Engineer: The target is a helix-turn-helix transcriptional regulator from Bacillaceae.

Target sequence: MVHYEPSSFHLIREIKRMMTEKEYYFLLRRKKKITHIEIAKHIGCSQSLISRYERGNSDMSKIKIEKYRSYIDQK

Starting nanobody, numbered sequentially along the chain: QVQLQESGGGLVQPGGSLTLSCAASGYTKGIEWMGWFRQAPGKENEGVAAIDVEDNIITYADSVKGRFTISRDNAKDTVYLRMNSLKPEDTAIYYCASIHSFHTGYGSYTYWGQGTQVTVSS

This is the structural model for those sequences.
Amino acid sequence: MVHYEPSSFHLIREIKRMMTEKEYYFLLRRKKKITHIEIAKHIGCSQSLISRYERGNSDMSKIKIEKYRSYIDQK
Amino acid sequence: QVQLQESGGGLVQPGGSLTLSCAASGYTKGIEWMGWFRQAPGKENEGVAAIDVEDNIITYADSVKGRFTISRDNAKDTVYLRMNSLKPEDTAIYYCASIHSFHTGYGSYTYWGQGTQVTVSS
Repeated sequence: MVHYEPSSFHLIREIKRMMTEKEYYFLLRRKKKITHIEIAKHIGCSQSLISRYERGNSDMSKIKIEKYRSYIDQK
Repeated sequence: QVQLQESGGGLVQPGGSLTLSCAASGYTKGIEWMGWFRQAPGKENEGVAAIDVEDNIITYADSVKGRFTISRDNAKDTVYLRMNSLKPEDTAIYYCASIHSFHTGYGSYTYWGQGTQVTVSS
């Protein structure tokens, strides 16, 4: 019997597929140790807005979401 | 560097239950995620459930939500997949995998076990 050995990229992609974009970036921010203060400063908003956005209690503008995600990706 | 050993597969009838386990050994300190993946004949390997080691955040494939439960024993570096209400389409080889450096993507690497067969048939 031949073992299928998926690549690291396949396995990571499958985990990402099982999450929403919001859940994915919440976890990635925490894994990279990026604080709400740090990212709020970068975006130009309050840290409470970041917290509420991540919890689903408030939304952010599309531009702020793009900055939030881009900052996490590049760190 | 990391070894993964799956167990608990078998033959069950539709509606039945199984619990899979995956014991990690070796240099386990660098593991960031552990998860269960499955492959049926002629199909692509697909994610089933995953748990991140640091925060124990859990995710599931839509096809298994409400039926499968992933859990982790922190003291033993072991993850479990409790599978209830099994259906014929759950038939597959189930693999445990560990994912290192998940957030870096490019520099990440994975280990996975030999798999355990789950067959759901009347």

Every structure and change in binding here is a prediction, not a measurement.

What does Asp52Thr + Glu54Gln + Asp55Leu + Ile57Ala do in the binder's CDR2?

Analyst: Computed binding goes down sharply. In the starting design, Asp52, Glu54 and Asp55 form salt bridges with the target's Lys31, Lys33 and Arg30, respectively, while the binder's Ile57 rests against target Phe26 and Leu27. The variant cannot be placed reliably. It probably loses both charge pairing and packing, though the four effects cannot be separated.

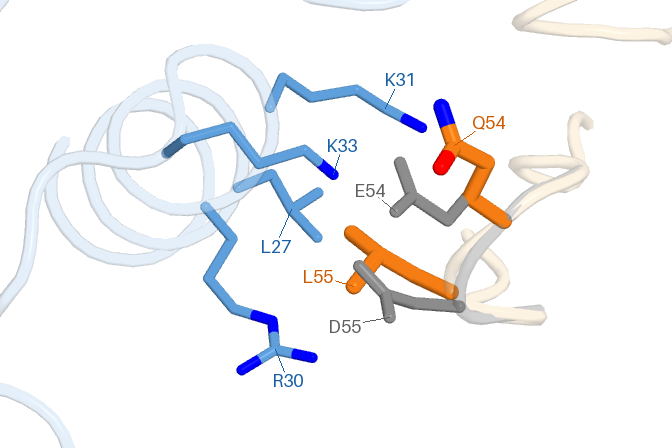
Asp55Leu and Glu54Gln overlaid on the baseline pose near target Arg30, Lys31 and Lys33, with old side chains gray, new ones orange and target residues blue. In every panel, a dashed line is a polar contact in that particular model; the text goes by what most predictions agree on, which may be fewer bonds.

Engineer: What about Ile99Glu + Phe102Met + Tyr109Phe in CDR3?

Analyst: That is a large predicted loss, with no dependable pose. The binder's Ile99 and Phe102 both cover target Ile12 and Ile15, and Phe102 also reaches target Tyr24. Binder Tyr109 only grazes target Ser8. Burying a carboxylate against two isoleucines is a plausible cause, although two other residues change with it.

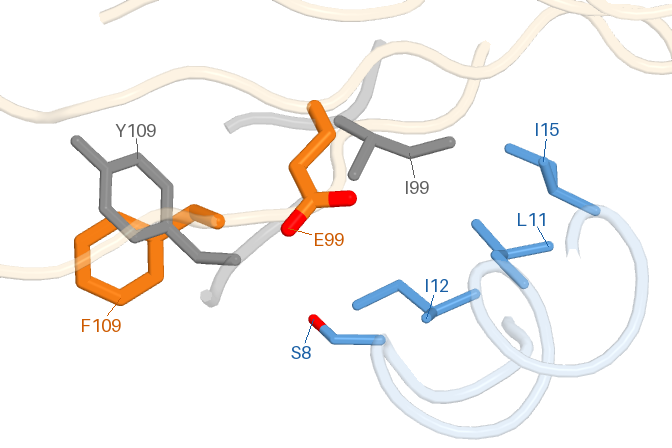
Ile99Glu and Tyr109Phe overlaid on the baseline pose, beside target Ser8, Leu11, Ile12 and Ile15.

Engineer: And Ser108Ala, in the same loop?

Analyst: It is predicted to be harmless, but brings no gain and is not kept. Serine brushes the target's Ser8 and Ile12, whereas alanine settles against Ile12. Meanwhile, binder Phe102 loses its contact with target Tyr24, so the small changes may cancel.

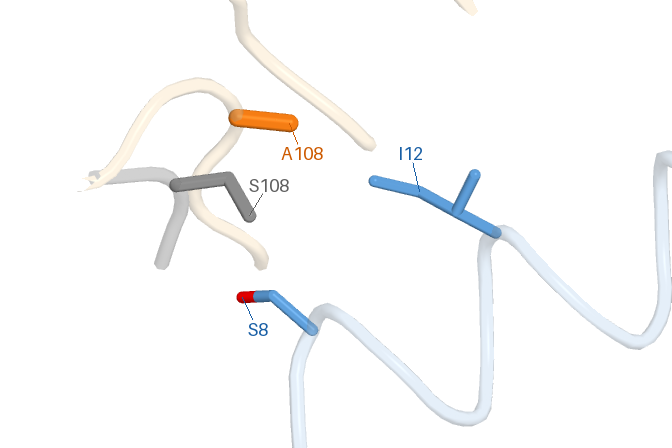
Ser108Ala beside target Ser8 and Ile12.

Engineer: How does Ile99Lys fare alone?

Analyst: The variant is predicted to bind far more weakly. Isoleucine's packing against target Ile12 and Ile15 gives way to an uncertain pose. Together with the glutamate variant, this suggests that the hydrophobic patch accepts neither charge from position 99.

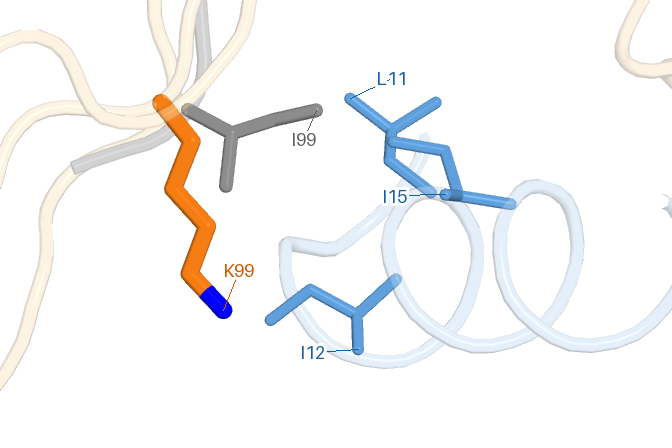
Ile99Lys overlaid on the baseline pose, facing target Leu11, Ile12 and Ile15.

Engineer: What happens with Asp52Asn + Thr59Trp + Ser108Phe?

Analyst: Computed binding falls steeply. Asparagine removes the charge that pairs with target Lys31. Binder Thr59 lies against target Met18 and Met19 and hydrogen-bonds to the Met18 backbone, while binder Ser108 sits at the contact's edge. Two large rings may crowd these small sites, but there is no trustworthy pose to confirm it.

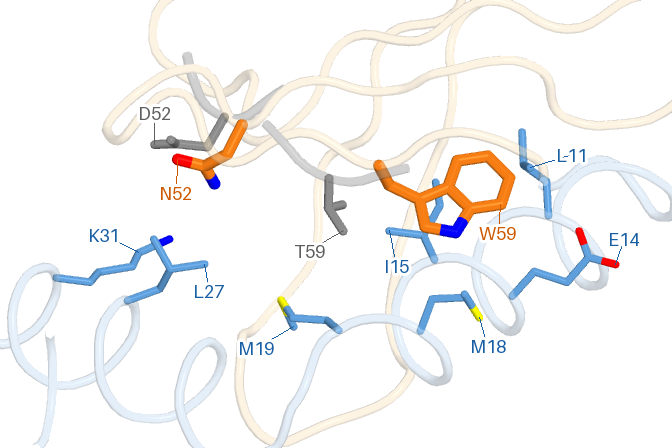
Thr59Trp and Asp52Asn with target residues including Met18, Met19 and Lys31.

Engineer: How about Asp55Asn + Phe102Trp + His103Leu + Thr110Arg?

Analyst: It is less likely to bind, by the model, and its placement is unclear. The mutations alter the salt bridge to target Arg30 and the CDR3 packing on target Ile12, Ile15, Tyr24 and Leu28. Binder Thr110 hydrogen-bonds to target Ser8 and touches Leu11 there, a spot that may be too tight for arginine. No single cause stands out.

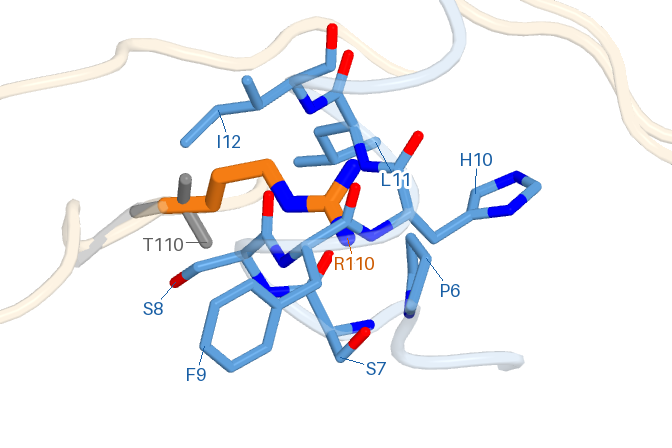
Thr110Arg overlaid on the baseline pose, along target Pro6 through Ile12.

Engineer: What does Trp33Gly do in CDR1?

Analyst: It is predicted to be very harmful. Tryptophan spans the target's Ile15, Met19 and Leu27, and with glycine no clear pose emerges. Removing the whole side chain probably leaves that nonpolar surface uncovered and may loosen the loop.

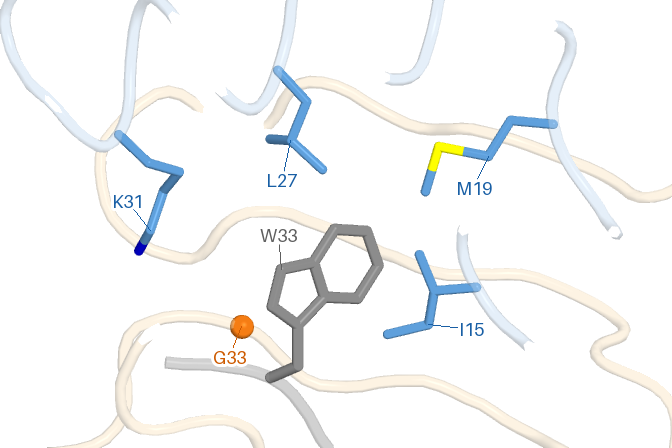
Trp33Gly opposite target Ile15, Met19, Leu27 and Lys31.

Engineer: And Trp33Phe?

Analyst: Computed binding goes up, and this becomes the baseline. Phenylalanine keeps all three hydrophobic contacts and adds target Lys31. The binder's Glu32 also gains packing and a backbone hydrogen bond with that lysine, although binder His103 loses target Leu28. The smaller ring seems to cover the patch while letting its neighbor approach.

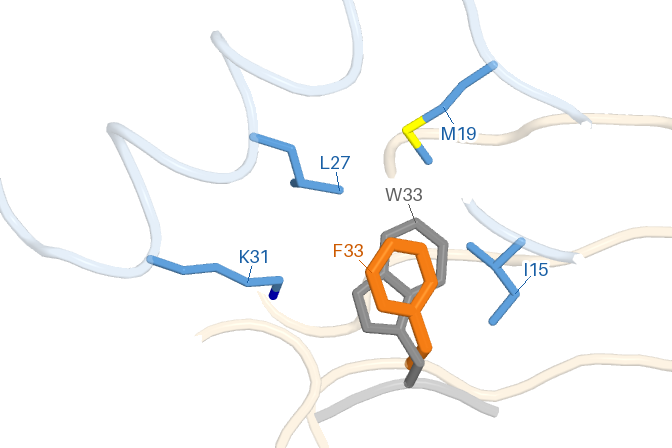
Trp33Phe opposite target Ile15, Met19, Leu27 and Lys31.

Engineer: With Phe33 in place, what does Glu54Tyr do?

Analyst: It gives a large predicted loss. Glutamate forms a salt bridge with the target's Lys33, which neutral tyrosine cannot reproduce, and the variant has no settled position. The missing charge, the added bulk or both could be responsible.

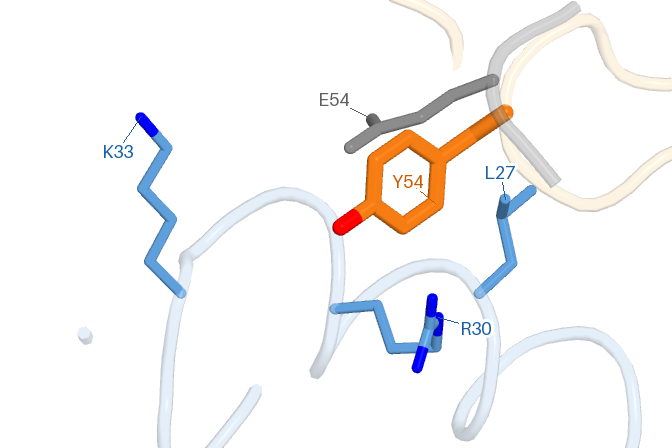
Glu54Tyr near target Leu27, Arg30 and Lys33.

Engineer: What about Phe33Tyr + Asp55Gly + Ala97Leu + Ser108Thr?

Analyst: This is predicted to bind much more weakly, without a reliable pose. Tyrosine brings a hydroxyl to the ring facing target Ile15, Met19 and Leu27, and glycine removes the partner of target Arg30. The binder's Ala97 and Ser108, which skim target Leu11 and Ser8, both grow. Any of these could contribute.

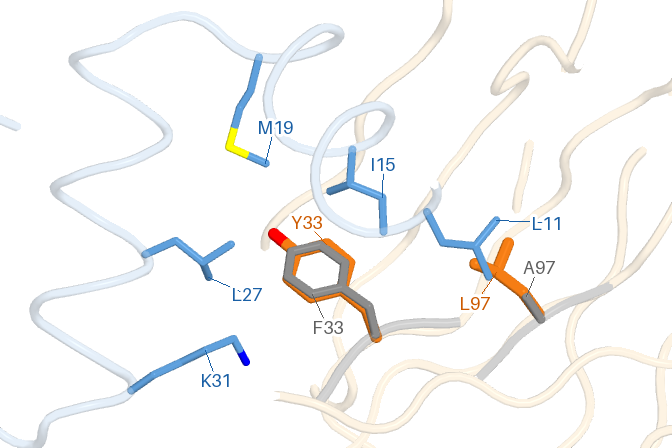
Phe33Tyr and Ala97Leu overlaid on the baseline pose, near target Leu11, Ile15, Met19 and Leu27.

Engineer: How does Glu32Gln + Thr59Gln + Phe102Leu compare?

Analyst: Computed binding drops a long way. In the baseline, Glu32 meets target Lys31, Thr59 bonds to the backbone of target Met18, and Phe102 touches target Ile12, Ile15, Lys16, Tyr24 and Lys31. Leucine may cover less than the ring does, and glutamine may overshoot threonine's hydrogen bond, but the new contacts are too uncertain to tell.

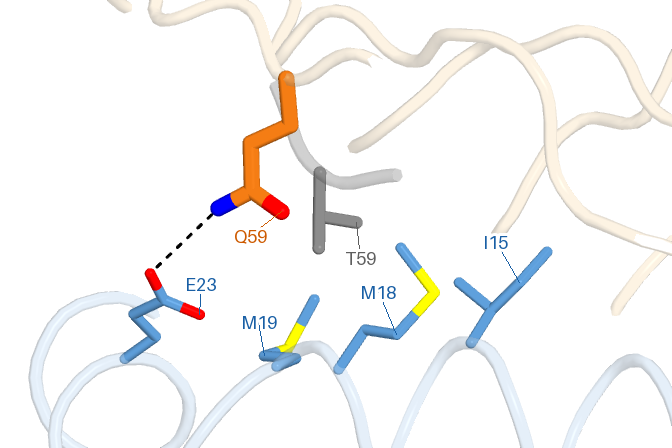
Thr59Gln beside target Ile15, Met18, Met19 and Glu23.

Engineer: And Phe33Leu + Ile99Tyr + Phe102Thr + Gly107Ser?

Analyst: By the model, it is far less likely to bind, and no convincing pose appears. Both phenylalanines around target Ile15 shrink, while a bulky tyrosine replaces the isoleucine against target Leu11 and Ile15. That probably spoils the hydrophobic fit. Binder Gly107 has no consistent contact to lose.

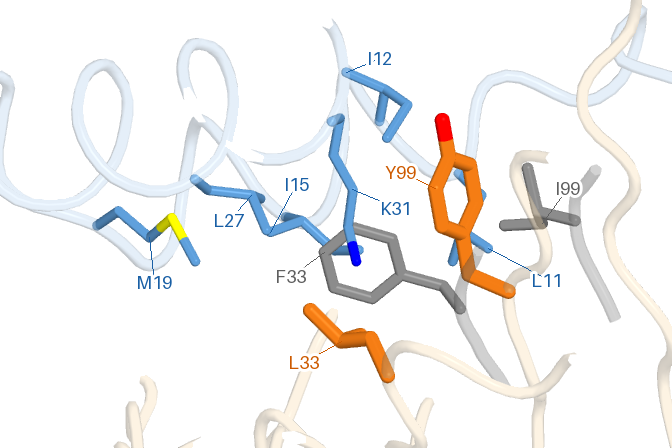
Phe33Leu and Ile99Tyr with target residues including Leu11, Ile15, Met19 and Leu27.

Engineer: What does Gly105Pro do in CDR3?

Analyst: Computed binding stays about level, so the baseline keeps glycine. Either residue only brushes target Phe9. The loop apparently tolerates proline's restricted backbone without profiting from it here.

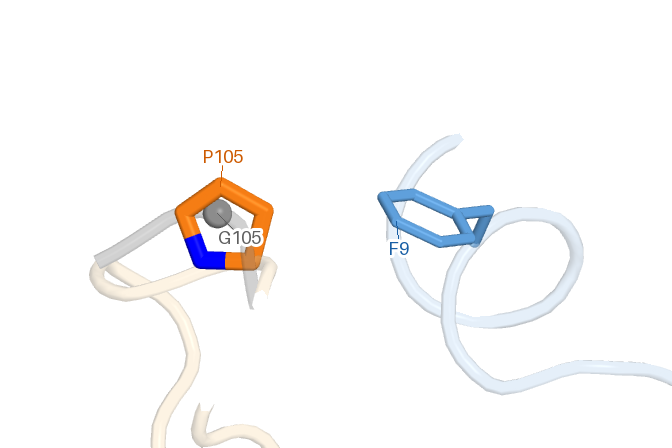
Gly105Pro beside target Phe9.

Engineer: What about His103Phe + Thr110Ser?

Analyst: The pair is a predicted gain, and both are carried forward. Histidine packs only against target Lys31, whereas phenylalanine also reaches the target's Tyr24, Leu27 and Leu28. Serine keeps the hydrogen bond to target Ser8 and adds a backbone one, while giving up threonine's packing. Target Lys31 trades its earlier contacts with binder Glu32 and Phe33 for a salt bridge to Glu32. The wider nonpolar coverage is an appealing explanation, but neither mutation is seen alone.

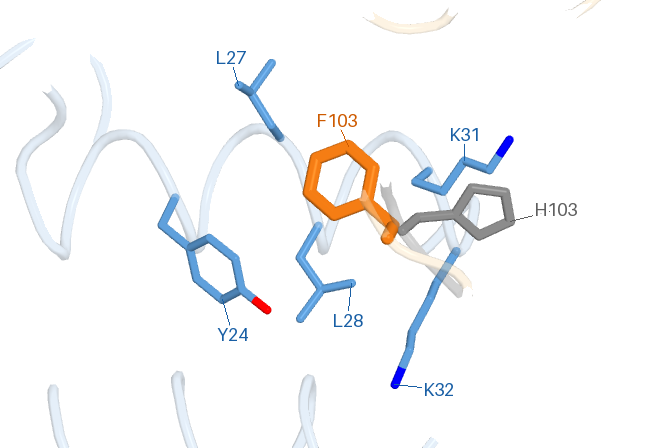
His103Phe among target Tyr24, Leu27, Leu28, Lys31 and Lys32.

Engineer: How does Asp52Gln + Asp55Glu + Ile99Leu + Gly105Pro fare?

Analyst: It is predicted to bind more tightly, and all four join the baseline. By now Asp52 leans on target Leu27 with no salt bridge, and glutamine preserves that contact. Glu55 keeps the bridge to target Arg30 and the packing on Phe26, and its longer chain adds target Leu27. Leu99 holds target Ile12 but leaves Ile15, and Pro105 now rests on target Phe9. Elsewhere, binder Phe102 gains target Met19, binder Trp112 bonds to the backbone of target Pro6, and binder Ser108 replaces Ser110 in bonding to target Ser8. The credit belongs to the set.

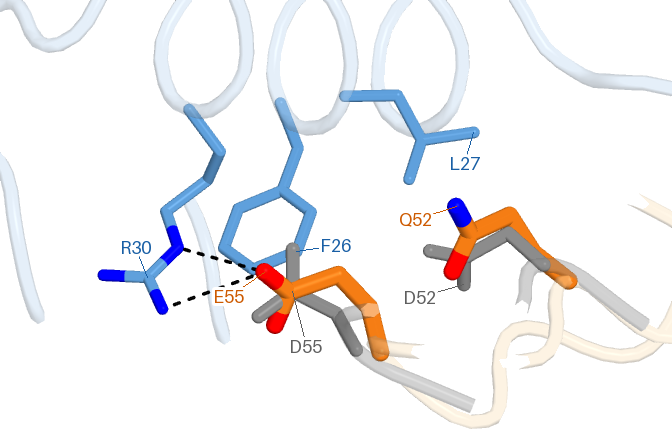
Asp55Glu and Asp52Gln beside target Phe26, Leu27 and Arg30.

Engineer: And Pro105Ala from there?

Analyst: Predicted binding is essentially unchanged, and proline stays. Alanine loses the packing on target Phe9 and merely grazes Ile12. Hydrogen bonding to target Ser8 moves from binder Ser108 back to Ser110, binder Ala97 gains target Leu11, and the bond to target Pro6 disappears. Proline's contact therefore looks dispensable.

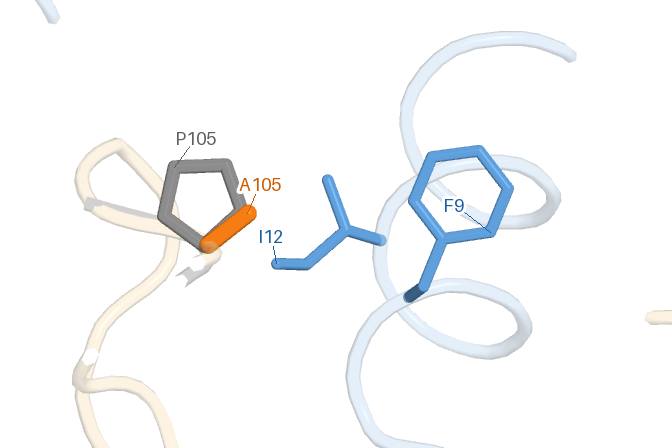
Pro105Ala near target Phe9 and Ile12.

Engineer: What happens with Ser98Arg + Leu99Met + Phe102Tyr + Ser110Asp?

Analyst: Together they are predicted to be very harmful. Phe102 contacts the target's Ile12, Ile15, Lys16, Met19 and Tyr24, but tyrosine meets only target Leu27. Met99 shifts from target Ile12 to Leu11 and Ile15, Asp110 bonds to target Ser8, and Arg98 finds no stable partner. Framework hydrogen bonds to target His10 and Pro6 are also lost. Tyrosine's hydroxyl may push the ring out of its nonpolar site, though this variant does not isolate that.

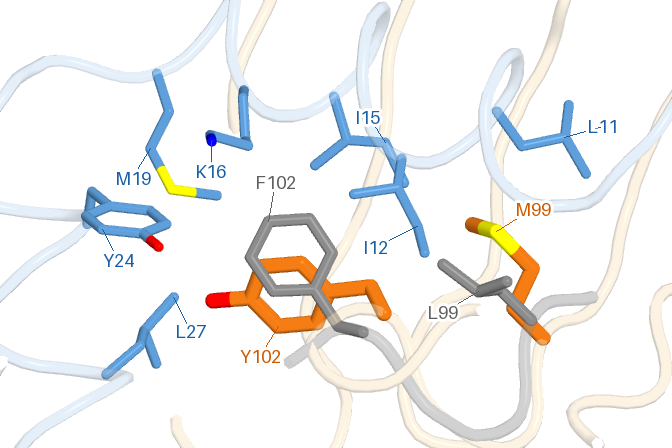
Phe102Tyr and Leu99Met with target residues including Ile12, Ile15, Tyr24 and Leu27.

Engineer: How about Ile57Val + Thr104Asp + Tyr109Lys?

Analyst: Computed binding rises, and all three are kept. Valine touches the same target residues as isoleucine: Glu23, Phe26 and Leu27. Binder position 104 still has no lasting contact, and 109 still skims target Ser8, whose hydrogen bonding shifts toward binder Ser110. These contacts do not explain the gain.

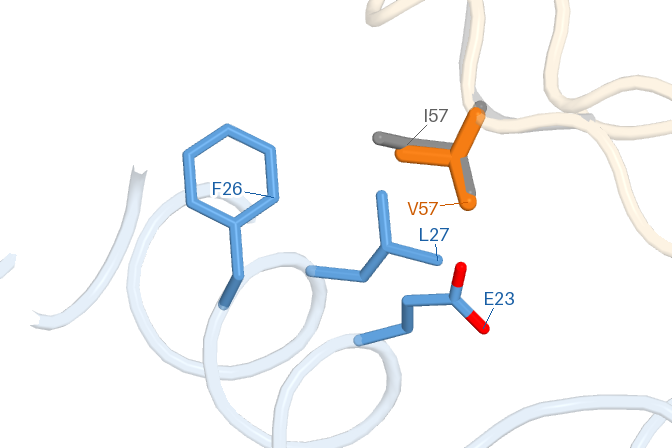
Ile57Val against target Glu23, Phe26 and Leu27.

Engineer: What does Thr59Arg + Leu99Met + Phe102Lys + Tyr111Val do?

Analyst: The predicted loss is large, and the pose is unresolved. Thr59 faces target Met18 and Met19, Leu99 faces target Leu11 and Ile12, and Phe102 fills the site around target Ile15. Binder Tyr111 makes no regular contact. Two positive charges on this largely nonpolar surface, one near target Lys16, are the likeliest problem.

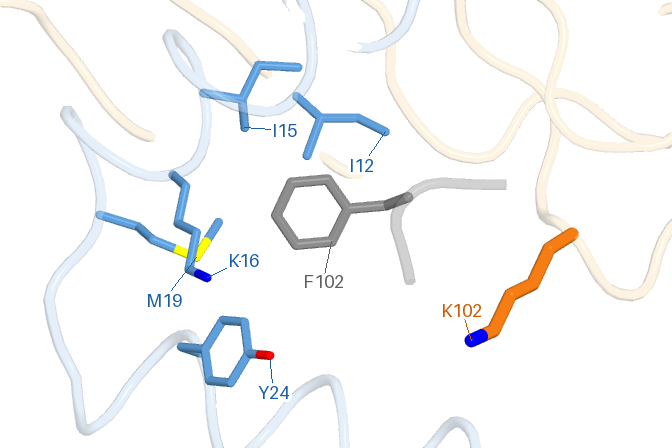
Phe102Lys overlaid on the baseline pose, among target Ile12, Ile15, Lys16, Met19 and Tyr24.

Engineer: Which design comes out best overall?

Analyst: The baseline carrying Trp33Phe + Asp52Gln + Asp55Glu + Ile57Val + Ile99Leu + His103Phe + Thr104Asp + Gly105Pro + Tyr109Lys + Thr110Ser. It is predicted to bind far more tightly than the start, with a confidently modelled interface.

Its sequence: QVQLQESGGGLVQPGGSLTLSCAASGYTKGIEFMGWFRQAPGKENEGVAAIQVEENVITYADSVKGRFTISRDNAKDTVYLRMNSLKPEDTAIYYCASLHSFFDPYGSKSYWGQGTQVTVSS

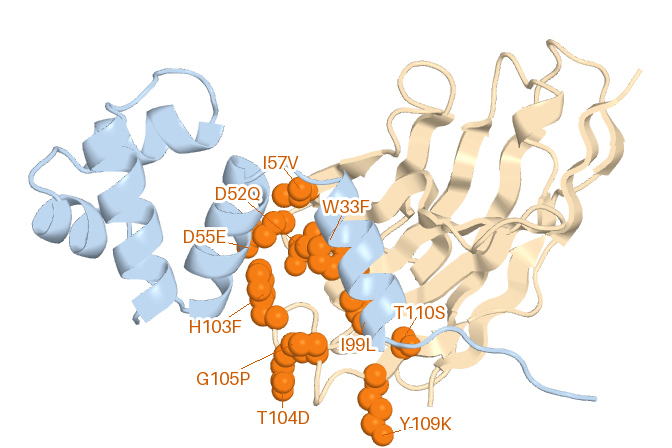
The whole final complex, with the target pale blue, the binder pale orange and side chains that differ from the start as orange spheres.

Engineer: What does this target want from a binder?

Analyst: The predictions favor hydrophobic cover for two target helices, one bearing Leu11, Ile12 and Ile15, with Met19 just beyond, and the other Tyr24, Leu27 and Leu28. The binder supplies phenylalanines at 33, 102 and 103 and leucine or isoleucine at 99, supported by framework Phe37 and Trp112. Among those rings, only Phe33 has an isolated gain. Every variant replacing Phe102 loses computed binding, though always with other mutations present.

Around that core, they favor an acid at 55 for target Arg30, Glu32 for target Lys31, valine or isoleucine at 57, threonine at 59 and a small hydroxyl residue at 110 for target Ser8. Binder Glu54 also looks worth keeping, although its salt bridge is not among the final contacts. Binder positions 105 and 108 tolerate small substitutions.

They argue against charge at 99, stripping the side chain from 33 and tyrosine at 54. On the weaker evidence of combined mutations, they also disfavor polar groups at 102, larger residues at 59 and losing the acid at 55.